# Designing an antibody Fv against a Burkholderia BrnT family toxin

Target, a BrnT family toxin from Burkholderia (residues written without a prefix): MFLHPQLIPAPFVFDAAKDLANQLKHGISLRLAEFADWNDARAWPDERRDYGEPRWICVVPIDARLHVAVVVPRDGALRVVSLRKANNREIDRYDQDR

Starting Fv (heavy chain H: and light chain L:, each numbered sequentially): VH: EVQLVQSGAEVKKPGSSVKVSCKASGYTSPFFSWSWVRQAPGQGLEWMGVINPPLDDINYAQKFQGRVTITADESTSTAYMELSSLRSEDTAVYYCARKESPRRSGPTYWGQGTLVTVSS VL: NFMLTQPHSVSESPGKTVTISCTRSSGKKRIRIKQWYQQRPGSAPTTVIYEGTKRASGVPDRFSGSIDSSSNSASLTISGLKTEDEADYYCQSDDVSRFYTVFGGGTKLTVL

All structures and outcomes here are computed predictions, and none has been measured in an experiment.

## The loops near target F35 and Y94

Problem: With the starting Fv as parent, what does H:N52S/H:R103S/L:K29I do in CDR-H2, CDR-H3 and CDR-L1?

Solution: The combination is predicted to be harmless but no improvement, so the parent stays. H:S52 preserves the asparagine's hydrogen bond to D63, and H:S103 rests against F35, which the arginine only grazed. L:I29 gives up the lysine's packing and salt bridge with D95, while L:R32 gains a salt bridge to D37. These gains and losses may cancel.

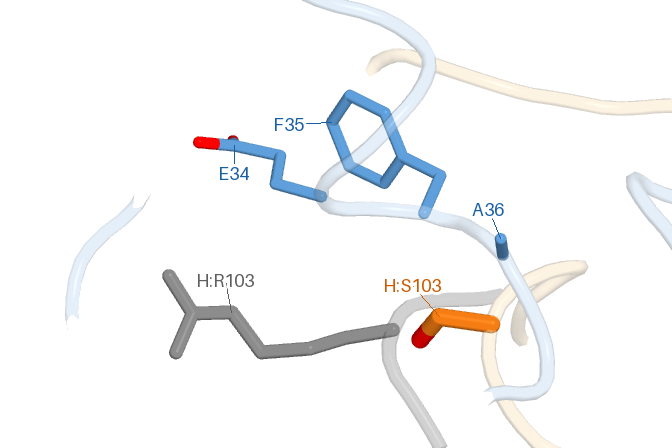
H:R103S is shown with the old side chain in gray, the new one in orange, and target E34, F35 and A36 in blue. Here and below, any dashes link polar atoms that lie close in one sampled model; some don't hold up in repeat predictions, and the text doesn't count them.

Problem: How does H:P102M/L:R32I, in CDR-H3 and CDR-L1, compare with the parent?

Solution: It scores about level and is not kept. Methionine only brushes F35, where proline packed. Isoleucine loses the arginine's contact with Y94 but also removes a positive charge from beside R42. That relief, along with new backbone hydrogen bonds from H:R103 to E34 and W38, may offset the lost packing.

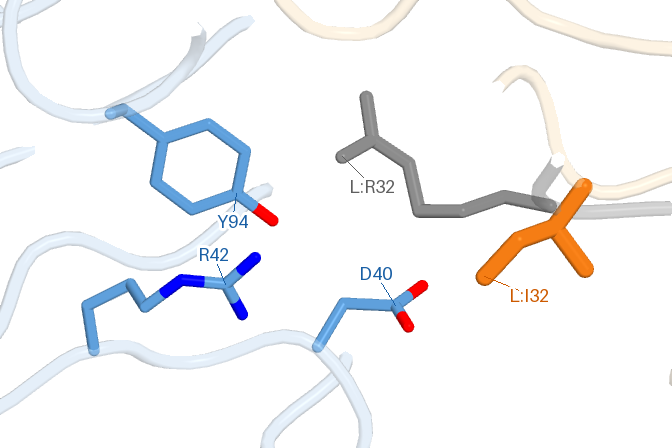
L:R32I is shown with target D40, R42 and Y94.

## Around target D63, A64 and R65

Problem: What follows from H:S33R/H:D57W/L:E51N, across CDR-H1, CDR-H2 and CDR-L2?

Solution: This mutant is predicted to bind far worse and is dropped. In the parent, H:S33 hydrogen-bonds to D63, H:D57 forms salt bridges with R65 and K85, and L:E51 hydrogen-bonds to N39. The mutant cannot be placed reliably, so its contacts are unknown. Bulky arginine and tryptophan may disrupt a site that suits short polar side chains.

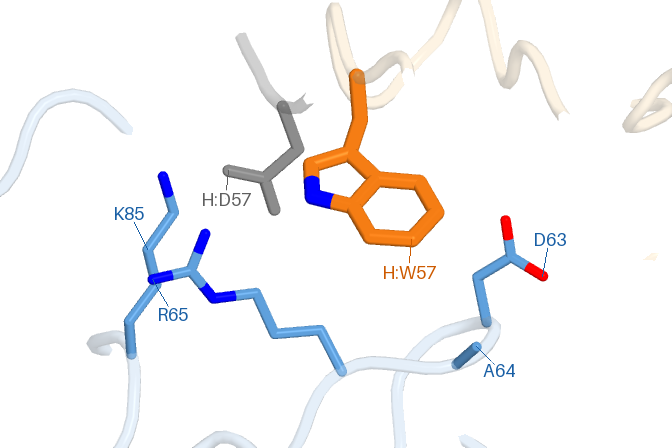
H:D57W is shown with target D63, A64, R65 and K85.

Problem: What happens when L:F99G removes an aromatic side chain from CDR-L3?

Solution: The modelled interaction gets much stronger, and this mutant becomes the parent. Phenylalanine lay against A64 and R65, whereas glycine hardly reaches A64. Elsewhere, H:R104 gains packing on F35 and L:R32 loses it on Y94. A contact is not necessarily favorable: the ring may have crowded this spot, and its removal may let the loops settle.

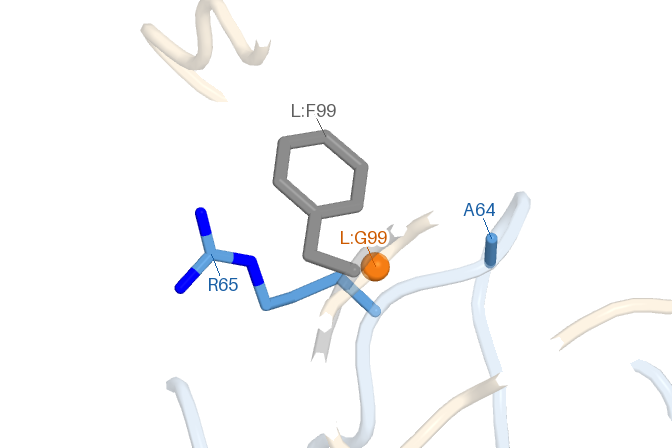
L:F99G is shown beside target A64 and R65.

Problem: How does the new parent respond to H:N52H/L:R30E/L:V96A, in CDR-H2, CDR-L1 and CDR-L3?

Solution: The mutant scores far below it and is discarded. In the parent, H:N52 hydrogen-bonds to D63, L:R30 skims R98, and L:V96 nestles among P61, A64, L66 and Y94. Alanine would probably underfill that largely nonpolar patch, but with no trustworthy structure for the mutant, blame cannot be assigned to any one swap.

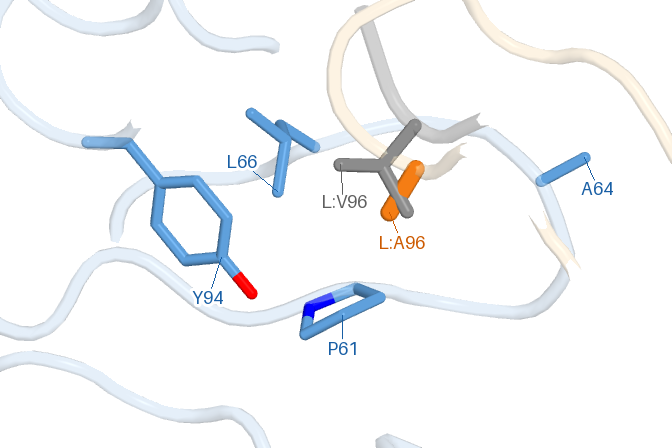
L:V96A is shown with target P61, A64, L66 and Y94.

Problem: What is the effect of placing leucines in CDR-H2 and CDR-L3 with H:P54L/L:D95L?

Solution: The pair is predicted to be harmful, so the parent stays. H:L54 contacts target L32 as proline did, and L:L95 loses only a faint touch on A64. The clearer losses are indirect: H:R104 leaves F35, L:D94 leaves A64, and the salt bridge from L:K29 to target D95 breaks. Altered loop shapes could be responsible.

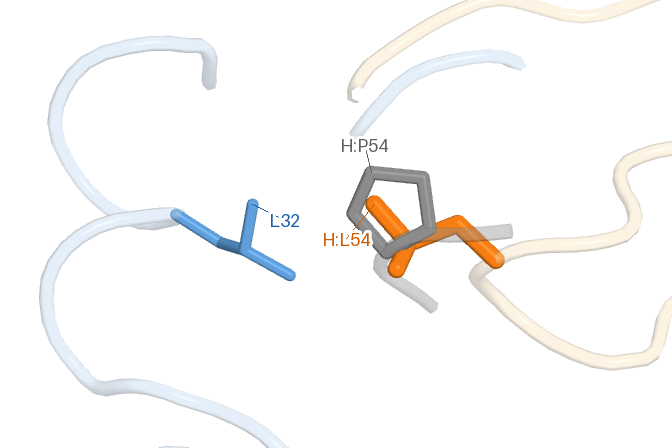
H:P54L is shown against target L32.

Problem: Where does H:S33K/L:G27W, in CDR-H1 and CDR-L1, stand against the parent?

Solution: It scores far below and is set aside. In this parent, H:S33 only grazes D63, as L:G27 does R98. The mutant has no dependable modelled position, so contacts cannot explain the result. Lysine might seem a natural partner for D63, but either site may lack room for a large side chain.

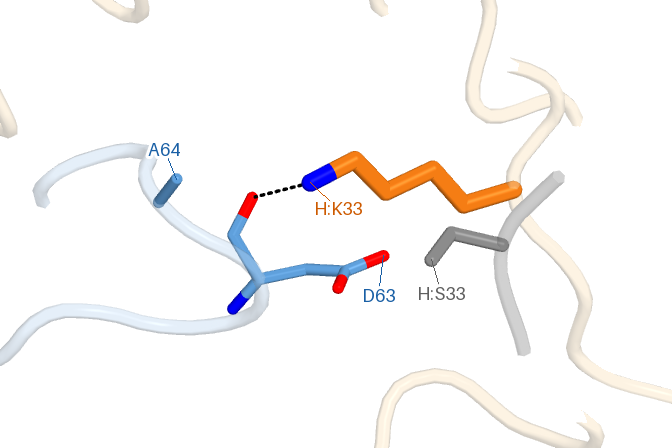
H:S33K is shown near target D63 and A64.

## CDR-H2 and the other loops around it

Problem: What does the single CDR-L1 swap L:K29Y do?

Solution: The modelled interaction gets weaker, and lysine stays. Tyrosine still lies against target D95 but cannot form the salt bridge. H:R104 also loses F35, although H:R103 pairs with E34. The lysine's charge probably helps, and its tolerated loss in the earlier L:K29I mutant may reflect the accompanying swaps or the different parent.

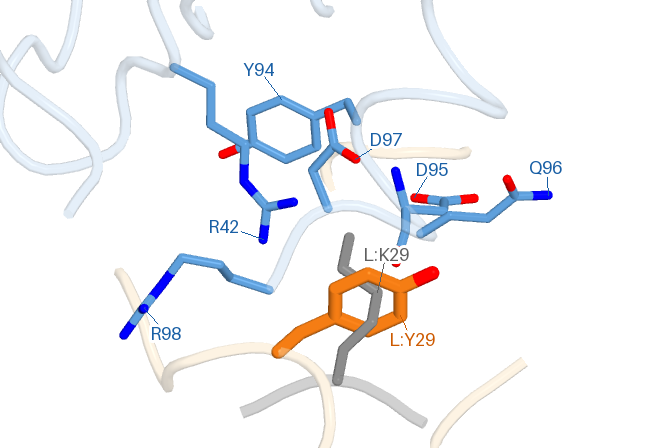
L:K29Y is shown with target R42 and the stretch from Y94 to R98.

Problem: How does H:N52L, alone in CDR-H2, affect the design?

Solution: It is predicted to bind worse and is not kept. Leucine resembles asparagine in size, but its side chain cannot hydrogen-bond to D63, and it meets target L32 instead. The Fv shifts, taking H:L55 off I62 and H67 and H:R104 off F35. New packing on F12 and Y94 apparently fails to compensate.

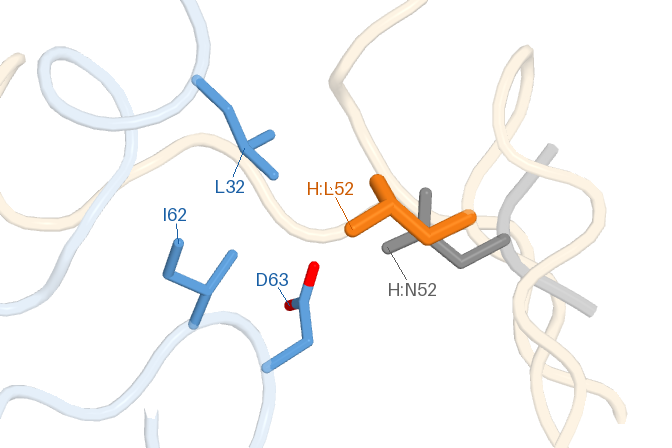
H:N52L is shown with target L32, I62 and D63.

Problem: What about H:N52I/L:D95E/L:Y100F, which alters both CDR-H2 and CDR-L3?

Solution: The mutant scores below the parent and is dropped. Isoleucine offers D63 a nonpolar surface in place of a hydrogen bond, and L:E95 brings its negative charge close to target D95. Both are plausible costs, whereas L:F100 loses only a marginal contact with A64. L:R98 gains a salt bridge to D92, but H:D57 loses one to K85.

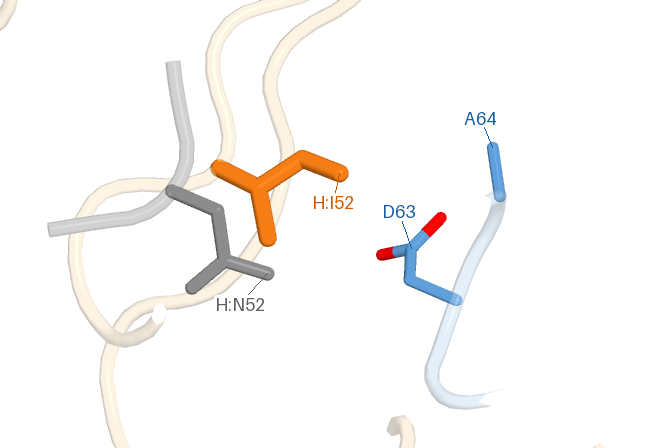
H:N52I is shown beside target D63 and A64.

Problem: How do the rings introduced by H:S33H/L:R30W fare in CDR-H1 and CDR-L1?

Solution: Together they are predicted to be harmful, and the parent is retained. Histidine packs against D63 and hydrogen-bonds to it, where serine made only light contact. Tryptophan finds no lasting partner, where arginine skimmed R98. The contacts do not explain the decline, and they show that an added hydrogen bond is no guarantee of improvement.

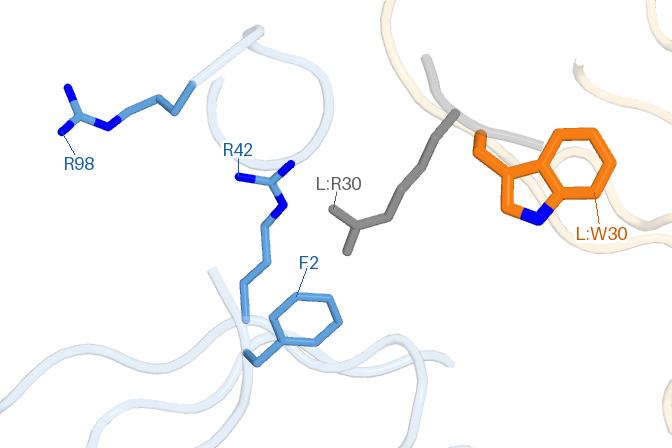
L:R30W is shown with target F2, R42 and R98.

Problem: What comes of changing CDR-H3 with H:S101R/H:R104Y?

Solution: The modelled interaction weakens, so neither swap is kept. Neither H:S101 nor H:R101 engages the target consistently. H:R104 lay across F35 and A36, while the tyrosine rests on W38 instead. Leaving the F35 surface may be costly, though an indirect effect of H:R101 on the loop is also possible.

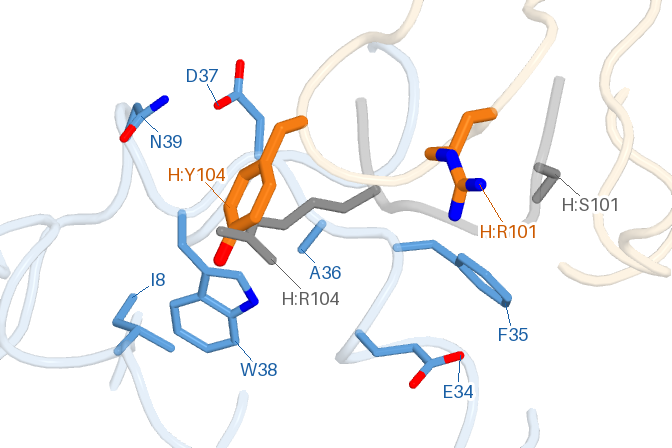
H:R104Y and H:S101R are shown with target I8 and the stretch from E34 to N39.

Problem: What happens when H:D57G removes an acidic side chain from CDR-H2?

Solution: The mutant is predicted to bind worse, and aspartate stays. The salt bridges to R65 and K85 vanish, and glycine supplies nothing in their place. Packing by H:L55 on H67, H:R104 on F35 and L:V96 on A64 also goes. The charge pairing probably helps seat this parent, and glycine may loosen the loop as well.

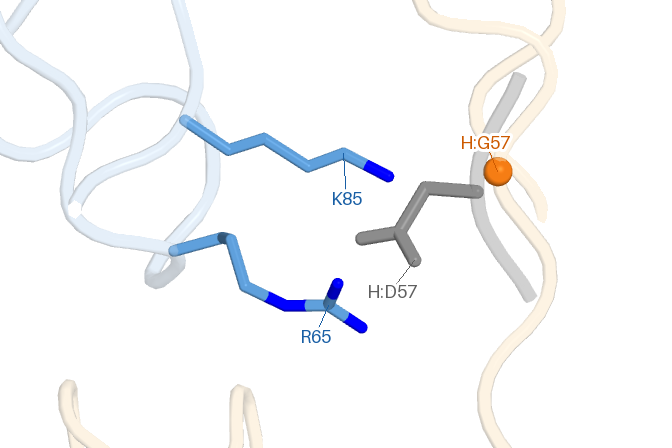
H:D57G is shown with target R65 and K85.

Problem: How does H:N52T/L:D95L, in CDR-H2 and CDR-L3, compare?

Solution: It scores below the parent and is rejected. Threonine touches D63 without reproducing the asparagine's hydrogen bond, and L:L95 only brushes target D95. H:P54 and H:L55 both come off target L32, and H:R104 off F35. These losses seem to outweigh gains such as L:R98 reaching I91 and D92, though neither swap is isolated.

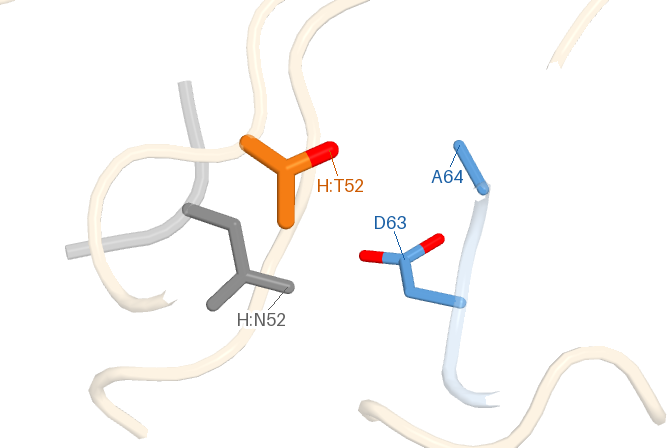
H:N52T is shown near target D63 and A64.

## CDR-L3 and the surface from target P61 to L66

Problem: What does H:F31L/L:V96F do in CDR-H1 and CDR-L3?

Solution: It is predicted to bind better and becomes the parent, with L:F99G carried along. L:F96 keeps the valine's contacts with P61, A64, L66 and Y94 and adds R65. The Fv shifts, bringing H:R103 to A10, F12 and E34 while H:D57 loses K85. Fuller coverage by the ring is a plausible cause. Neither H:F31 nor H:L31 holds a stable contact here, but that swap could contribute indirectly.

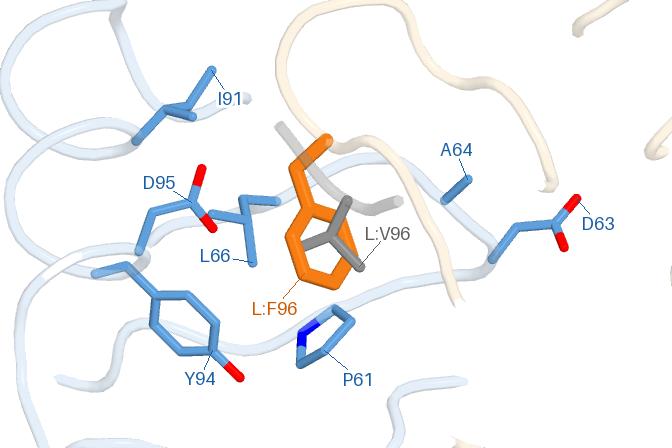
L:V96F is shown among target residues including P61, A64, L66 and Y94.

Problem: How does this parent take the polar CDR-L3 swaps L:F96T/L:Y100E?

Solution: The modelled interaction gets weaker, and the parent stands. Threonine retains L66 and Y94 and hydrogen-bonds to target D95, but it gives up P61, A64 and R65. L:E100, like the tyrosine, scarcely meets A64. Salt bridges from H:D57 to K85 and L:K29 to D95 return without rescuing the mutant, which suggests that broad nonpolar packing matters here.

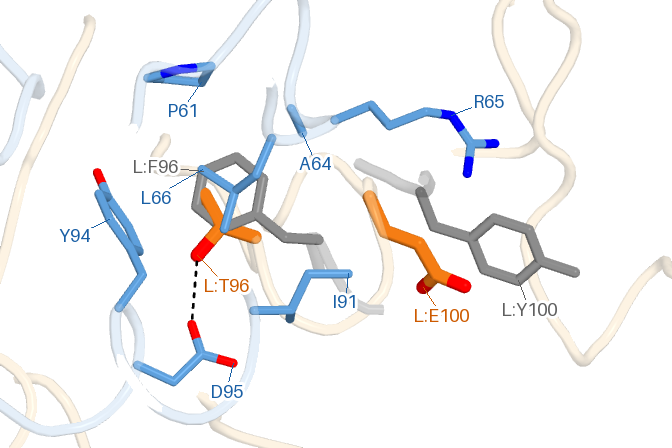
L:F96T and L:Y100E are shown with target P61, A64, R65, L66, I91, Y94 and D95.

Problem: What is the result of H:F32Y/L:D94H/L:G99D, in CDR-H1 and CDR-L3?

Solution: The set is predicted to be helpful, and all three swaps pass into the parent. Where glycine made only glancing contact, L:D99 lies against R65 and forms a salt bridge with it. H:N59 also gains a hydrogen bond to R65. L:H94 keeps A64 and adds D63, while H:Y32 loses the phenylalanine's packing on F35, I62 and D63. Better charge matching around D63 and R65 may outweigh that loss, but no single swap can take the credit.

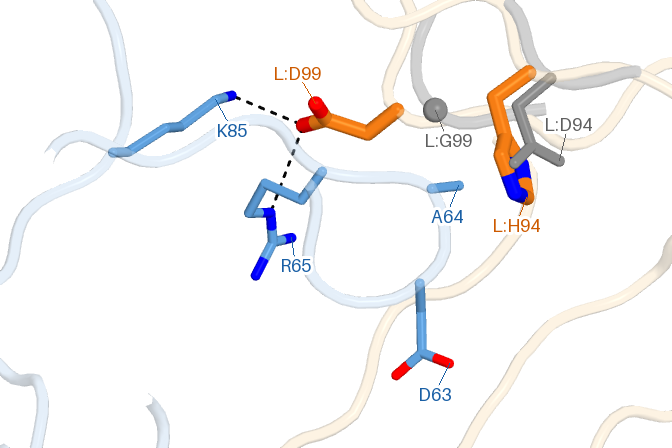
L:D94H and L:G99D are shown with target D63, A64, R65 and K85.

Problem: What follows from L:R32V/L:D99W, in CDR-L1 and CDR-L3?

Solution: The mutant is predicted to bind worse and is not adopted. L:R32 packed against Y94 and hydrogen-bonded to the backbones of Y94 and D97, whereas valine merely grazes D40. Tryptophan still touches R65, but the salt bridge and the H:N59 hydrogen bond are gone. The result fits the earlier suggestion that a ring suits light position 99 poorly, although the lost arginine may matter too.

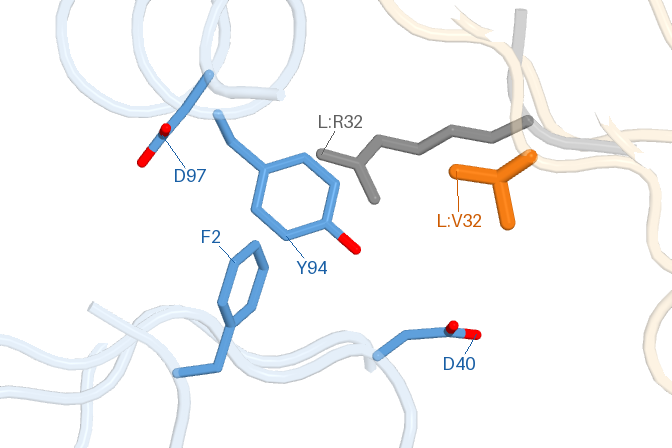
L:R32V is shown with target F2, D40, Y94 and D97.

## The interface as a whole

The best design carries H:F31L/H:F32Y/L:D94H/L:V96F/L:F99D. It is predicted to bind far better than the starting Fv, and its interface is modelled with confidence.

Its sequence: VH: EVQLVQSGAEVKKPGSSVKVSCKASGYTSPLYSWSWVRQAPGQGLEWMGVINPPLDDINYAQKFQGRVTITADESTSTAYMELSSLRSEDTAVYYCARKESPRRSGPTYWGQGTLVTVSS VL: NFMLTQPHSVSESPGKTVTISCTRSSGKKRIRIKQWYQQRPGSAPTTVIYEGTKRASGVPDRFSGSIDSSSNSASLTISGLKTEDEADYYCQSHDFSRDYTVFGGGTKLTVL

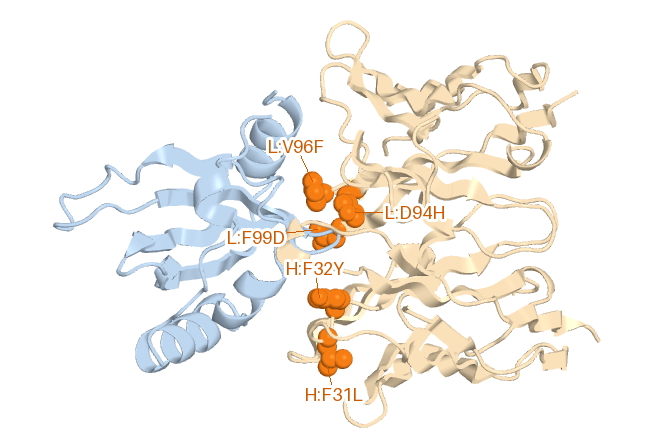
The final complex is shown with the target in pale blue, the binder in pale orange, and side chains that differ from the start as orange spheres.

The predictions favor a CDR-L3 fitted closely to the target from P61 to L66. Light position 96 does best with a large hydrophobic side chain, phenylalanine, spanning that patch and Y94. Light position 99 favors a small or acidic residue beside A64 and R65, and removing its ring is the only gain traced to a single swap. L:H94 adds contact with D63, although it arrived together with other swaps.

On the heavy chain, the predictions favor compact polar residues near D63, which in the final model hydrogen-bonds to H:S33 and forms a salt bridge with H:K99. At heavy position 52, only the mutant with serine, which kept the bond to D63, matches its asparagine parent. H:D57 is preferred to glycine. The roles of these two positions depend on how the Fv sits, since H:N52 ends up against F35 and H:D57 against target L32.

Around this center, the favored design covers F35 with H:P54 and H:P102 and reaches F12 with H:R103. It offers a basic CDR-L1 to the target's acidic surface: L:K34 pairs with D37 and D40, L:K29 with D92, and L:R24 with D95, while L:R30 and L:R32 hydrogen-bond to the backbone near the C-terminus.

Bearing in mind that many swaps were tested in groups, the predictions argue against bulky residues at heavy position 33, hydrophobic ones at heavy 52, small ones at light 96 and aromatic ones at light 99, and against removing the charge of H:D57 or L:K29 without compensation.